# Fitting a nanobody to sporulation initiation phosphotransferase F

This site on sporulation initiation phosphotransferase F poses a mixed chemical problem. A helix exposes hydrophobic side chains between a cluster of aspartates and a basic patch, so a binder must cover a greasy surface without stranding the charges beside it. All structures and binding outcomes here come from computation, not measurement.

Target: MYDTILCIDDDPIALLLCKKVITRFDFSKEIVTAQNGEEALQYFNGIKYATAAIKKKPQLIFLDLNMPVMGGWEFLDHFIERDYNQFNTIPVVVLSSTIDPQDVEKSKEYPIIIDFLSKPITIDILNYLSEKILKNK

Starting nanobody: EVQLLESGGGEVQPGGSLRLSCAASGFTWGDYIMSWYRQAPGKQREWVSVIFDSGDTEYAESVKGRFTISRDNAKNTLYLQMSSLRAEDTAVYYCAKMERPRATRPAYWGQGTLVTVKP

Backbone model:
Amino acid sequence: MYDTILCIDDDPIALLLCKKVITRFDFSKEIVTAQNGEEALQYFNGIKYATAAIKKKPQLIFLDLNMPVMGGWEFLDHFIERDYNQFNTIPVVVLSSTIDPQDVEKSKEYPIIIDFLSKPITIDILNYLSEKILKNK
Amino acid sequence: EVQLLESGGGEVQPGGSLRLSCAASGFTWGDYIMSWYRQAPGKQREWVSVIFDSGDTEYAESVKGRFTISRDNAKNTLYLQMSSLRAEDTAVYYCAKMERPRATRPAYWGQGTLVTVKP
């Protein structure tokens, strides 16, 4: 069981479903949400600069690619830079409505991305991820 | 083709109640996530409530405890029971159908039904 995970998706229904499935599987104690990449970076900045005393460092990120304001690729481009060195080893799972081969190929350029999976998130996906992550410990 | 027809809107005093209906046709009803959205004058359309194919329901914080979503699969009808209505609930209410089963983004909208909560 994780202590804290971060779900990044602009779709409020997708975030609610993510929370329901994660809670039902007991995958994490706490679930933080962000509705775009900018909100996600602001969350990490709050931890980095001690501007949010009770925020916890996420141990896993679920990331949607297509979001307004700042999409998933732009988020990753910022997140992997030196300014986020204390966080940019957190594994990222991309969740996408469509498995586009071009996106899958691009994801290989980001070692932080440990998997590319289709929405919606399911108990089977969480079970798969639990087994995969356990094998890598 | 896909048709969604909202009804049940009208004028109501603060604290009043309304029941909205959405009659649906043109698709296999029971496999879809269905939802209500609303659009107040001058604002963007916002999510109100969702009912999942499992039967689970969720609500935006602004309406939680006051609104109840339900559906009748035999009649292909989605409902929104609204109570304790407030001025900020004034909006055109839309039912939404997702593009495919288990998708969460709206693809099809009804024409909307106006709810006016008098000051």

Numbering is sequential along each chain, not an antibody scheme. The nanobody's framework Trp47 rests on target Pro12, Ile13 and Leu16, while its binding loops CDR2 and CDR3 supply the other main contacts. Each design modifies the reference, the best sequence so far, which changes only when beaten.

## Tyrosine in place of Arg100, methionine in place of Thr104, histidine in place of Arg105

These CDR3 substitutions leave the nanobody a much weaker predicted binder. In the reference, Arg100 hydrogen-bonds to the backbone of target Ser97, Thr104 hydrogen-bonds to target Asp11, and Arg105 forms salt bridges with target Asp10 and Asp64. The design cannot be placed reliably, but disruption of this polar network plausibly explains the loss.

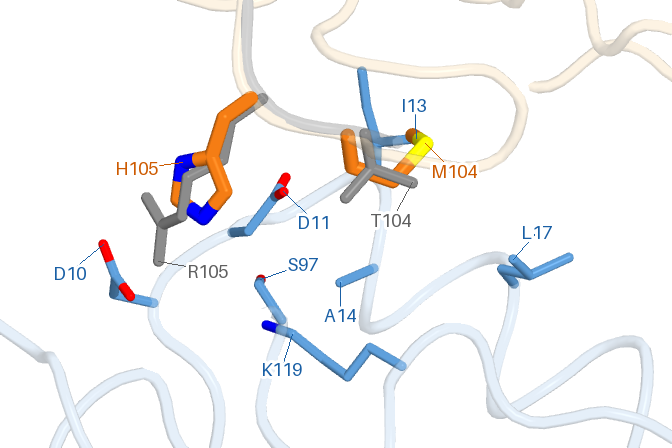
Met104 and His105 overlaid on the reference pose near target Asp10 and Asp11, with old side chains gray, new ones orange and target residues blue. Dashes in these pictures mark polar contacts in a single prediction; the text goes by what most predictions agree on, which may be fewer bonds.

## Tryptophan in place of Ser35, tyrosine in place of Val50, arginine in place of Thr104

Predicted binding after these substitutions is sharply reduced. Ser35 in CDR1 grazes target Ile13, against which Val50 in CDR2 and Thr104 both pack. Larger side chains may crowd this spot, although no dependable pose shows it.

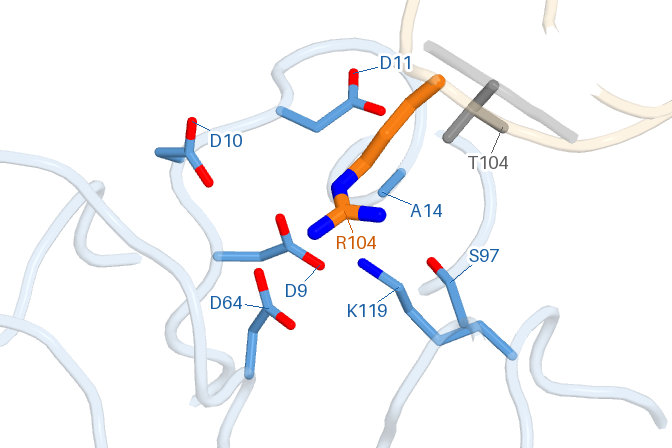
Arg104 overlaid on the reference pose near target Asp11 and Ala14.

## Aspartate in place of Ser54, glycine in place of Arg102

Between this design and the reference, the better predicted binder is the design, by far. Ser54 in CDR2 has no stable partner, whereas Asp54 forms a salt bridge with target Lys20, which releases binder Glu58. Binder Phe52 also gains target Leu16. In CDR3, Gly102 skims target Pro120, as arginine does, and also Leu17.

The new charge pairing may drive the gain, but its effect cannot be separated from glycine's. Both substitutions carry forward.

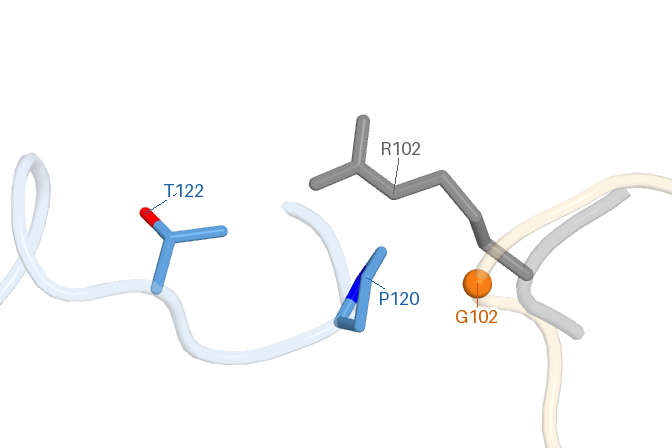
Glycine in place of Arg102, near target Pro120 and Thr122.

## Leucine in place of Phe52, lysine in place of Arg105, glutamate in place of Ala107

In this design, interaction with the target is expected to be strongly disfavoured. Phe52 in CDR2 spans target Ile13, Leu16, Leu17 and Lys20, Arg105 pairs with target Asp9, Asp10 and Asp64, and Ala107 in CDR3 has no lasting contact. The new pose is uncertain. Lysine keeps the charge but lacks arginine's broad hydrogen-bonding group, which may contribute.

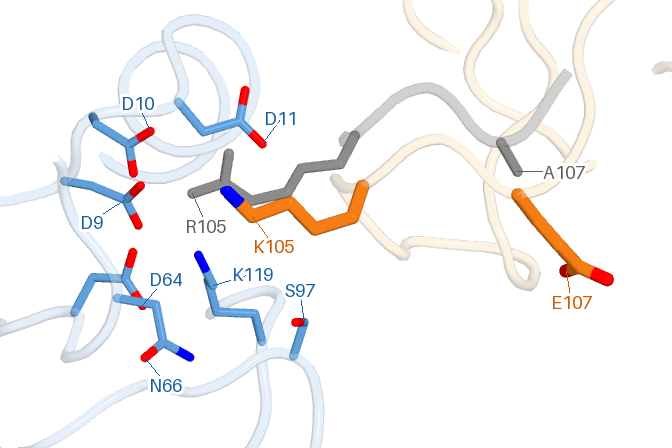
The Lys105 and Glu107 substitutions, with target Asp9, Asp10 and Asp64.

## Leucine in place of Trp29, histidine in place of Ile33, methionine in place of Ala103

The takeaway here is that predicted binding improves. In CDR3, Met103 reaches target Ser97, where alanine has no steady contact. In CDR1, position 29 stays unengaged, and position 33 shifts its slight touch from target Ile13 to Leu17. Framework Tyr37 now packs against target Ile13, while binder Arg105 stops packing against target Asp11. No substitution can be credited alone, and all three enter the reference.

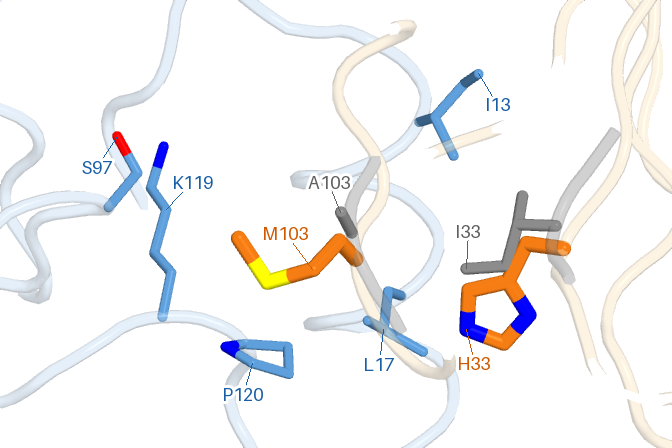
The Met103 and His33 substitutions, with target Ile13, Leu17 and Ser97.

## Leucine in place of both Asp56 and Arg105

Relative to the reference, this pair is predicted to be highly detrimental. Asp56 in CDR2 pairs with target Lys20 and Arg24, and Arg105 with target Asp10. Leucine cannot form salt bridges, so both charged ends of the interface probably suffer. No trustworthy pose emerges.

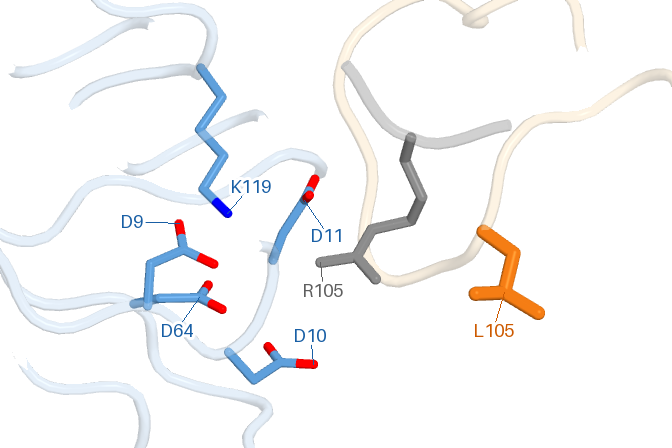
Leu105 overlaid on the reference pose near target Asp9, Asp10 and Asp64.

## Alanine in place of Met98, glutamate in place of Met103

These CDR3 substitutions leave the nanobody a stronger predicted binder. Met98 brushes target Ile13 and Met103 lies against target Ser97, yet neither replacement holds a steady contact. The contacts therefore do not explain the gain. This design becomes the reference.

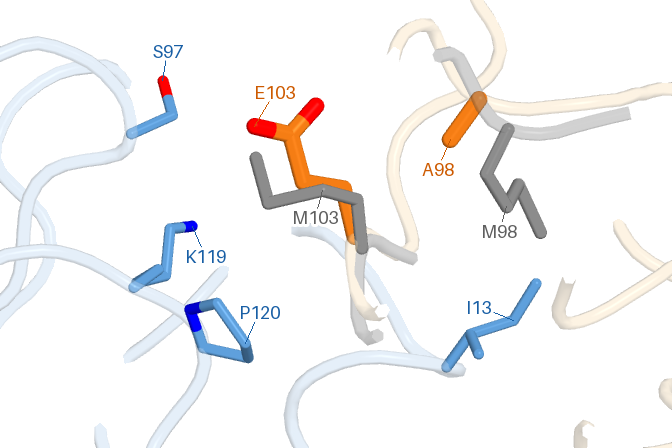
The Glu103 and Ala98 substitutions, with target Ile13, Ser97 and Lys119.

## Tryptophan in place of Val50, serine in place of Arg105

Modelled binding after this pair is greatly reduced. Tryptophan may be too large for valine's place against target Ile13, and serine cannot reproduce arginine's salt bridges to the target aspartates. Both are inferences, since the new arrangement is unresolved.

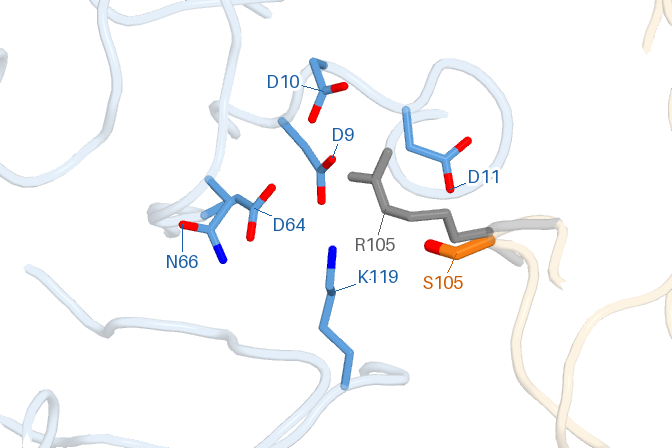
Ser105 overlaid on the reference pose near target Asp9, Asp10 and Asp64.

## Isoleucine in place of Glu58, tryptophan in place of Thr104

Of this design and the reference, the reference is much the better predicted binder. Glu58 in CDR2 leans on target Leu16. Thr104 hydrogen-bonds to target Asp11 while nestling against target Ile13, Ala14 and Leu17. Tryptophan probably overfills that niche, though its position cannot be pinned down.

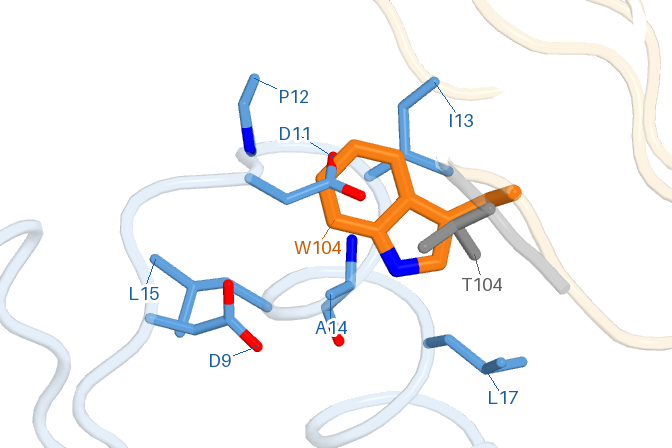
Trp104 overlaid on the reference pose near target Asp11, Ile13 and Ala14.

## Leucine in place of Phe52, asparagine in place of Asp56

With these substitutions, interaction is predicted to be heavily disfavoured. Leu52 keeps only target Leu17, and both Asn56 and the unchanged Asp54 lack the former salt bridges to target Lys20 and Arg24. Binder Tyr37 also leaves target Ile13. New contacts, including binder Glu58 pairing with target Lys20, apparently cannot compensate.

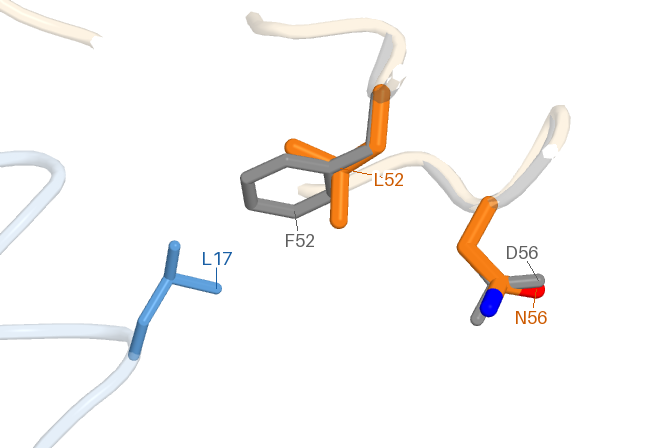
The Leu52 and Asn56 substitutions with target Leu17, the reference binder overlaid on the new pose.

## Isoleucine in place of both Phe52 and Gly102

The upshot is that computed binding deteriorates greatly. Ile102 packs against target Pro120, which glycine only skims, but Ile52 loses target Ile13 and Leu16. Binder Thr104 also loses target Ala14, and binder Arg105 loses target Asp9, suggesting that CDR3 shifts.

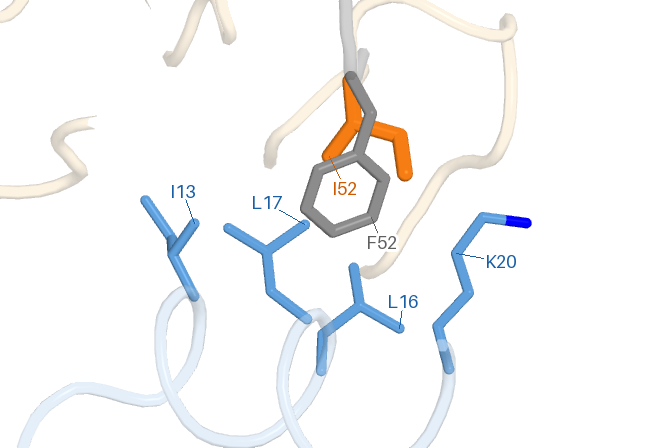
Isoleucine in place of Phe52, with target Ile13, Leu16, Leu17 and Lys20.

## Leucine in place of both Phe52 and Gly102

Against the reference, this pair is expected to be very detrimental. Leu102 gains packing with target Pro120, but Leu52 and Tyr37 lose target Ile13, and Thr104 loses target Ala14. Aliphatic side chains seem to cover the helix less fully than phenylalanine's ring.

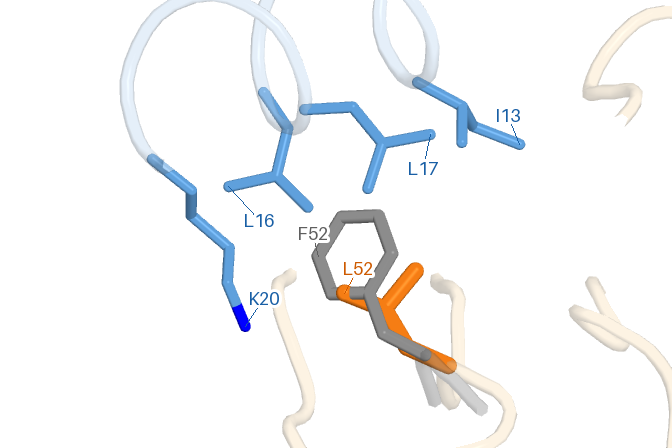
Leucine in place of Phe52, with target Ile13, Leu16, Leu17 and Lys20.

## Serine in place of Thr104, glutamate in place of Arg105

These substitutions leave a weaker predicted binder. Ser104 retains only target Ile13, and Glu105 trades the like-charged target aspartates for a hydrogen bond to target Ser97. Binder His33 settles against target Leu17. These new contacts may explain why the loss is milder than in the other designs replacing Arg105.

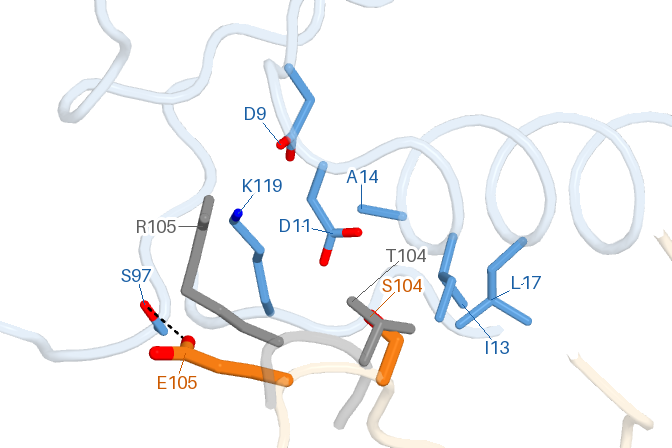
The Glu105 and Ser104 substitutions, with target Asp11, Ile13 and Ser97.

## Asparagine in place of both Phe52 and Thr104

Predicted binding after these substitutions falls steeply. Both original residues pack against target Ile13 and Leu17, a hydrophobic surface that polar amides probably suit poorly. The design finds no convincing placement.

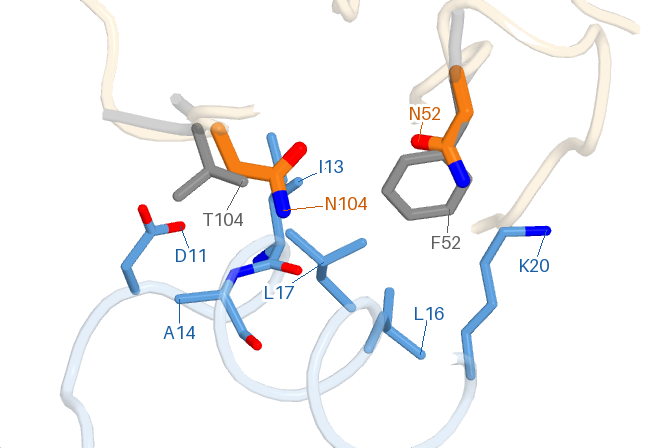
Asn104 and Asn52 overlaid on the reference pose near target Asp11, Ile13 and Leu17.

## Tryptophan in place of Val50, asparagine in place of Thr104

Between this design and the reference, predictions strongly prefer the reference. Val50 and Thr104 share target Ile13, so extra bulk at one and a lost methyl group at the other may spoil that packing. The new contacts remain uncertain.

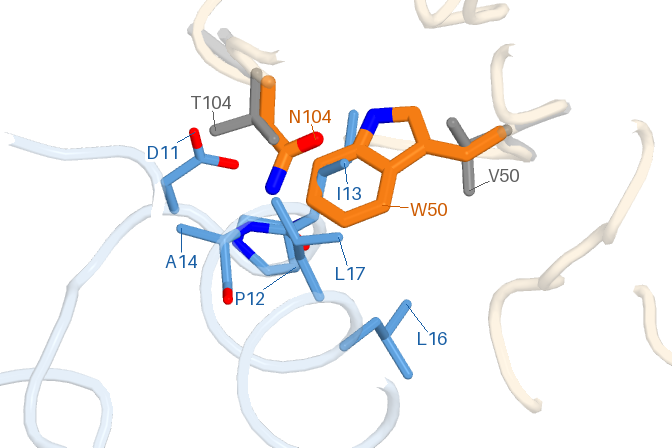
Asn104 and Trp50 overlaid on the reference pose near target Asp11, Pro12 and Ile13.

## What the target wants

The best design overall carries Leu29, His33, Asp54, Ala98, Gly102 and Glu103. It is predicted to bind far better than the start, with a confidently modelled interface.

Final nanobody: EVQLLESGGGEVQPGGSLRLSCAASGFTLGDYHMSWYRQAPGKQREWVSVIFDDGDTEYAESVKGRFTISRDNAKNTLYLQMSSLRAEDTAVYYCAKAERPGETRPAYWGQGTLVTVKP

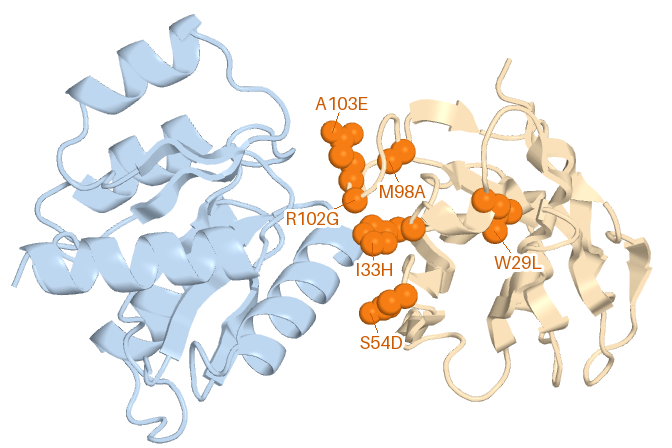
The final complex, with the target pale blue, the binder pale orange and side chains differing from the start as orange spheres.

The predictions favour a binder that matches three zones. Over the hydrophobic helix, they favour aromatic Phe52 and compact Val50, supported by Tyr37, Trp47 and Glu58. Facing target Lys20 and Arg24, they favour carboxylates at binder positions 54 and 56. At the acidic end, they favour Arg105 for target Asp9, Asp10 and Asp64, and Thr104 for combining helix packing with a hydrogen bond to target Asp11.

They disfavour designs that enlarge binder positions 50, 102 or 104, replace Thr104 with serine or asparagine, remove the ring at 52, neutralise Asp56 or replace Arg105. Because every design combines substitutions, these preferences are inferred from recurring patterns, not isolated effects.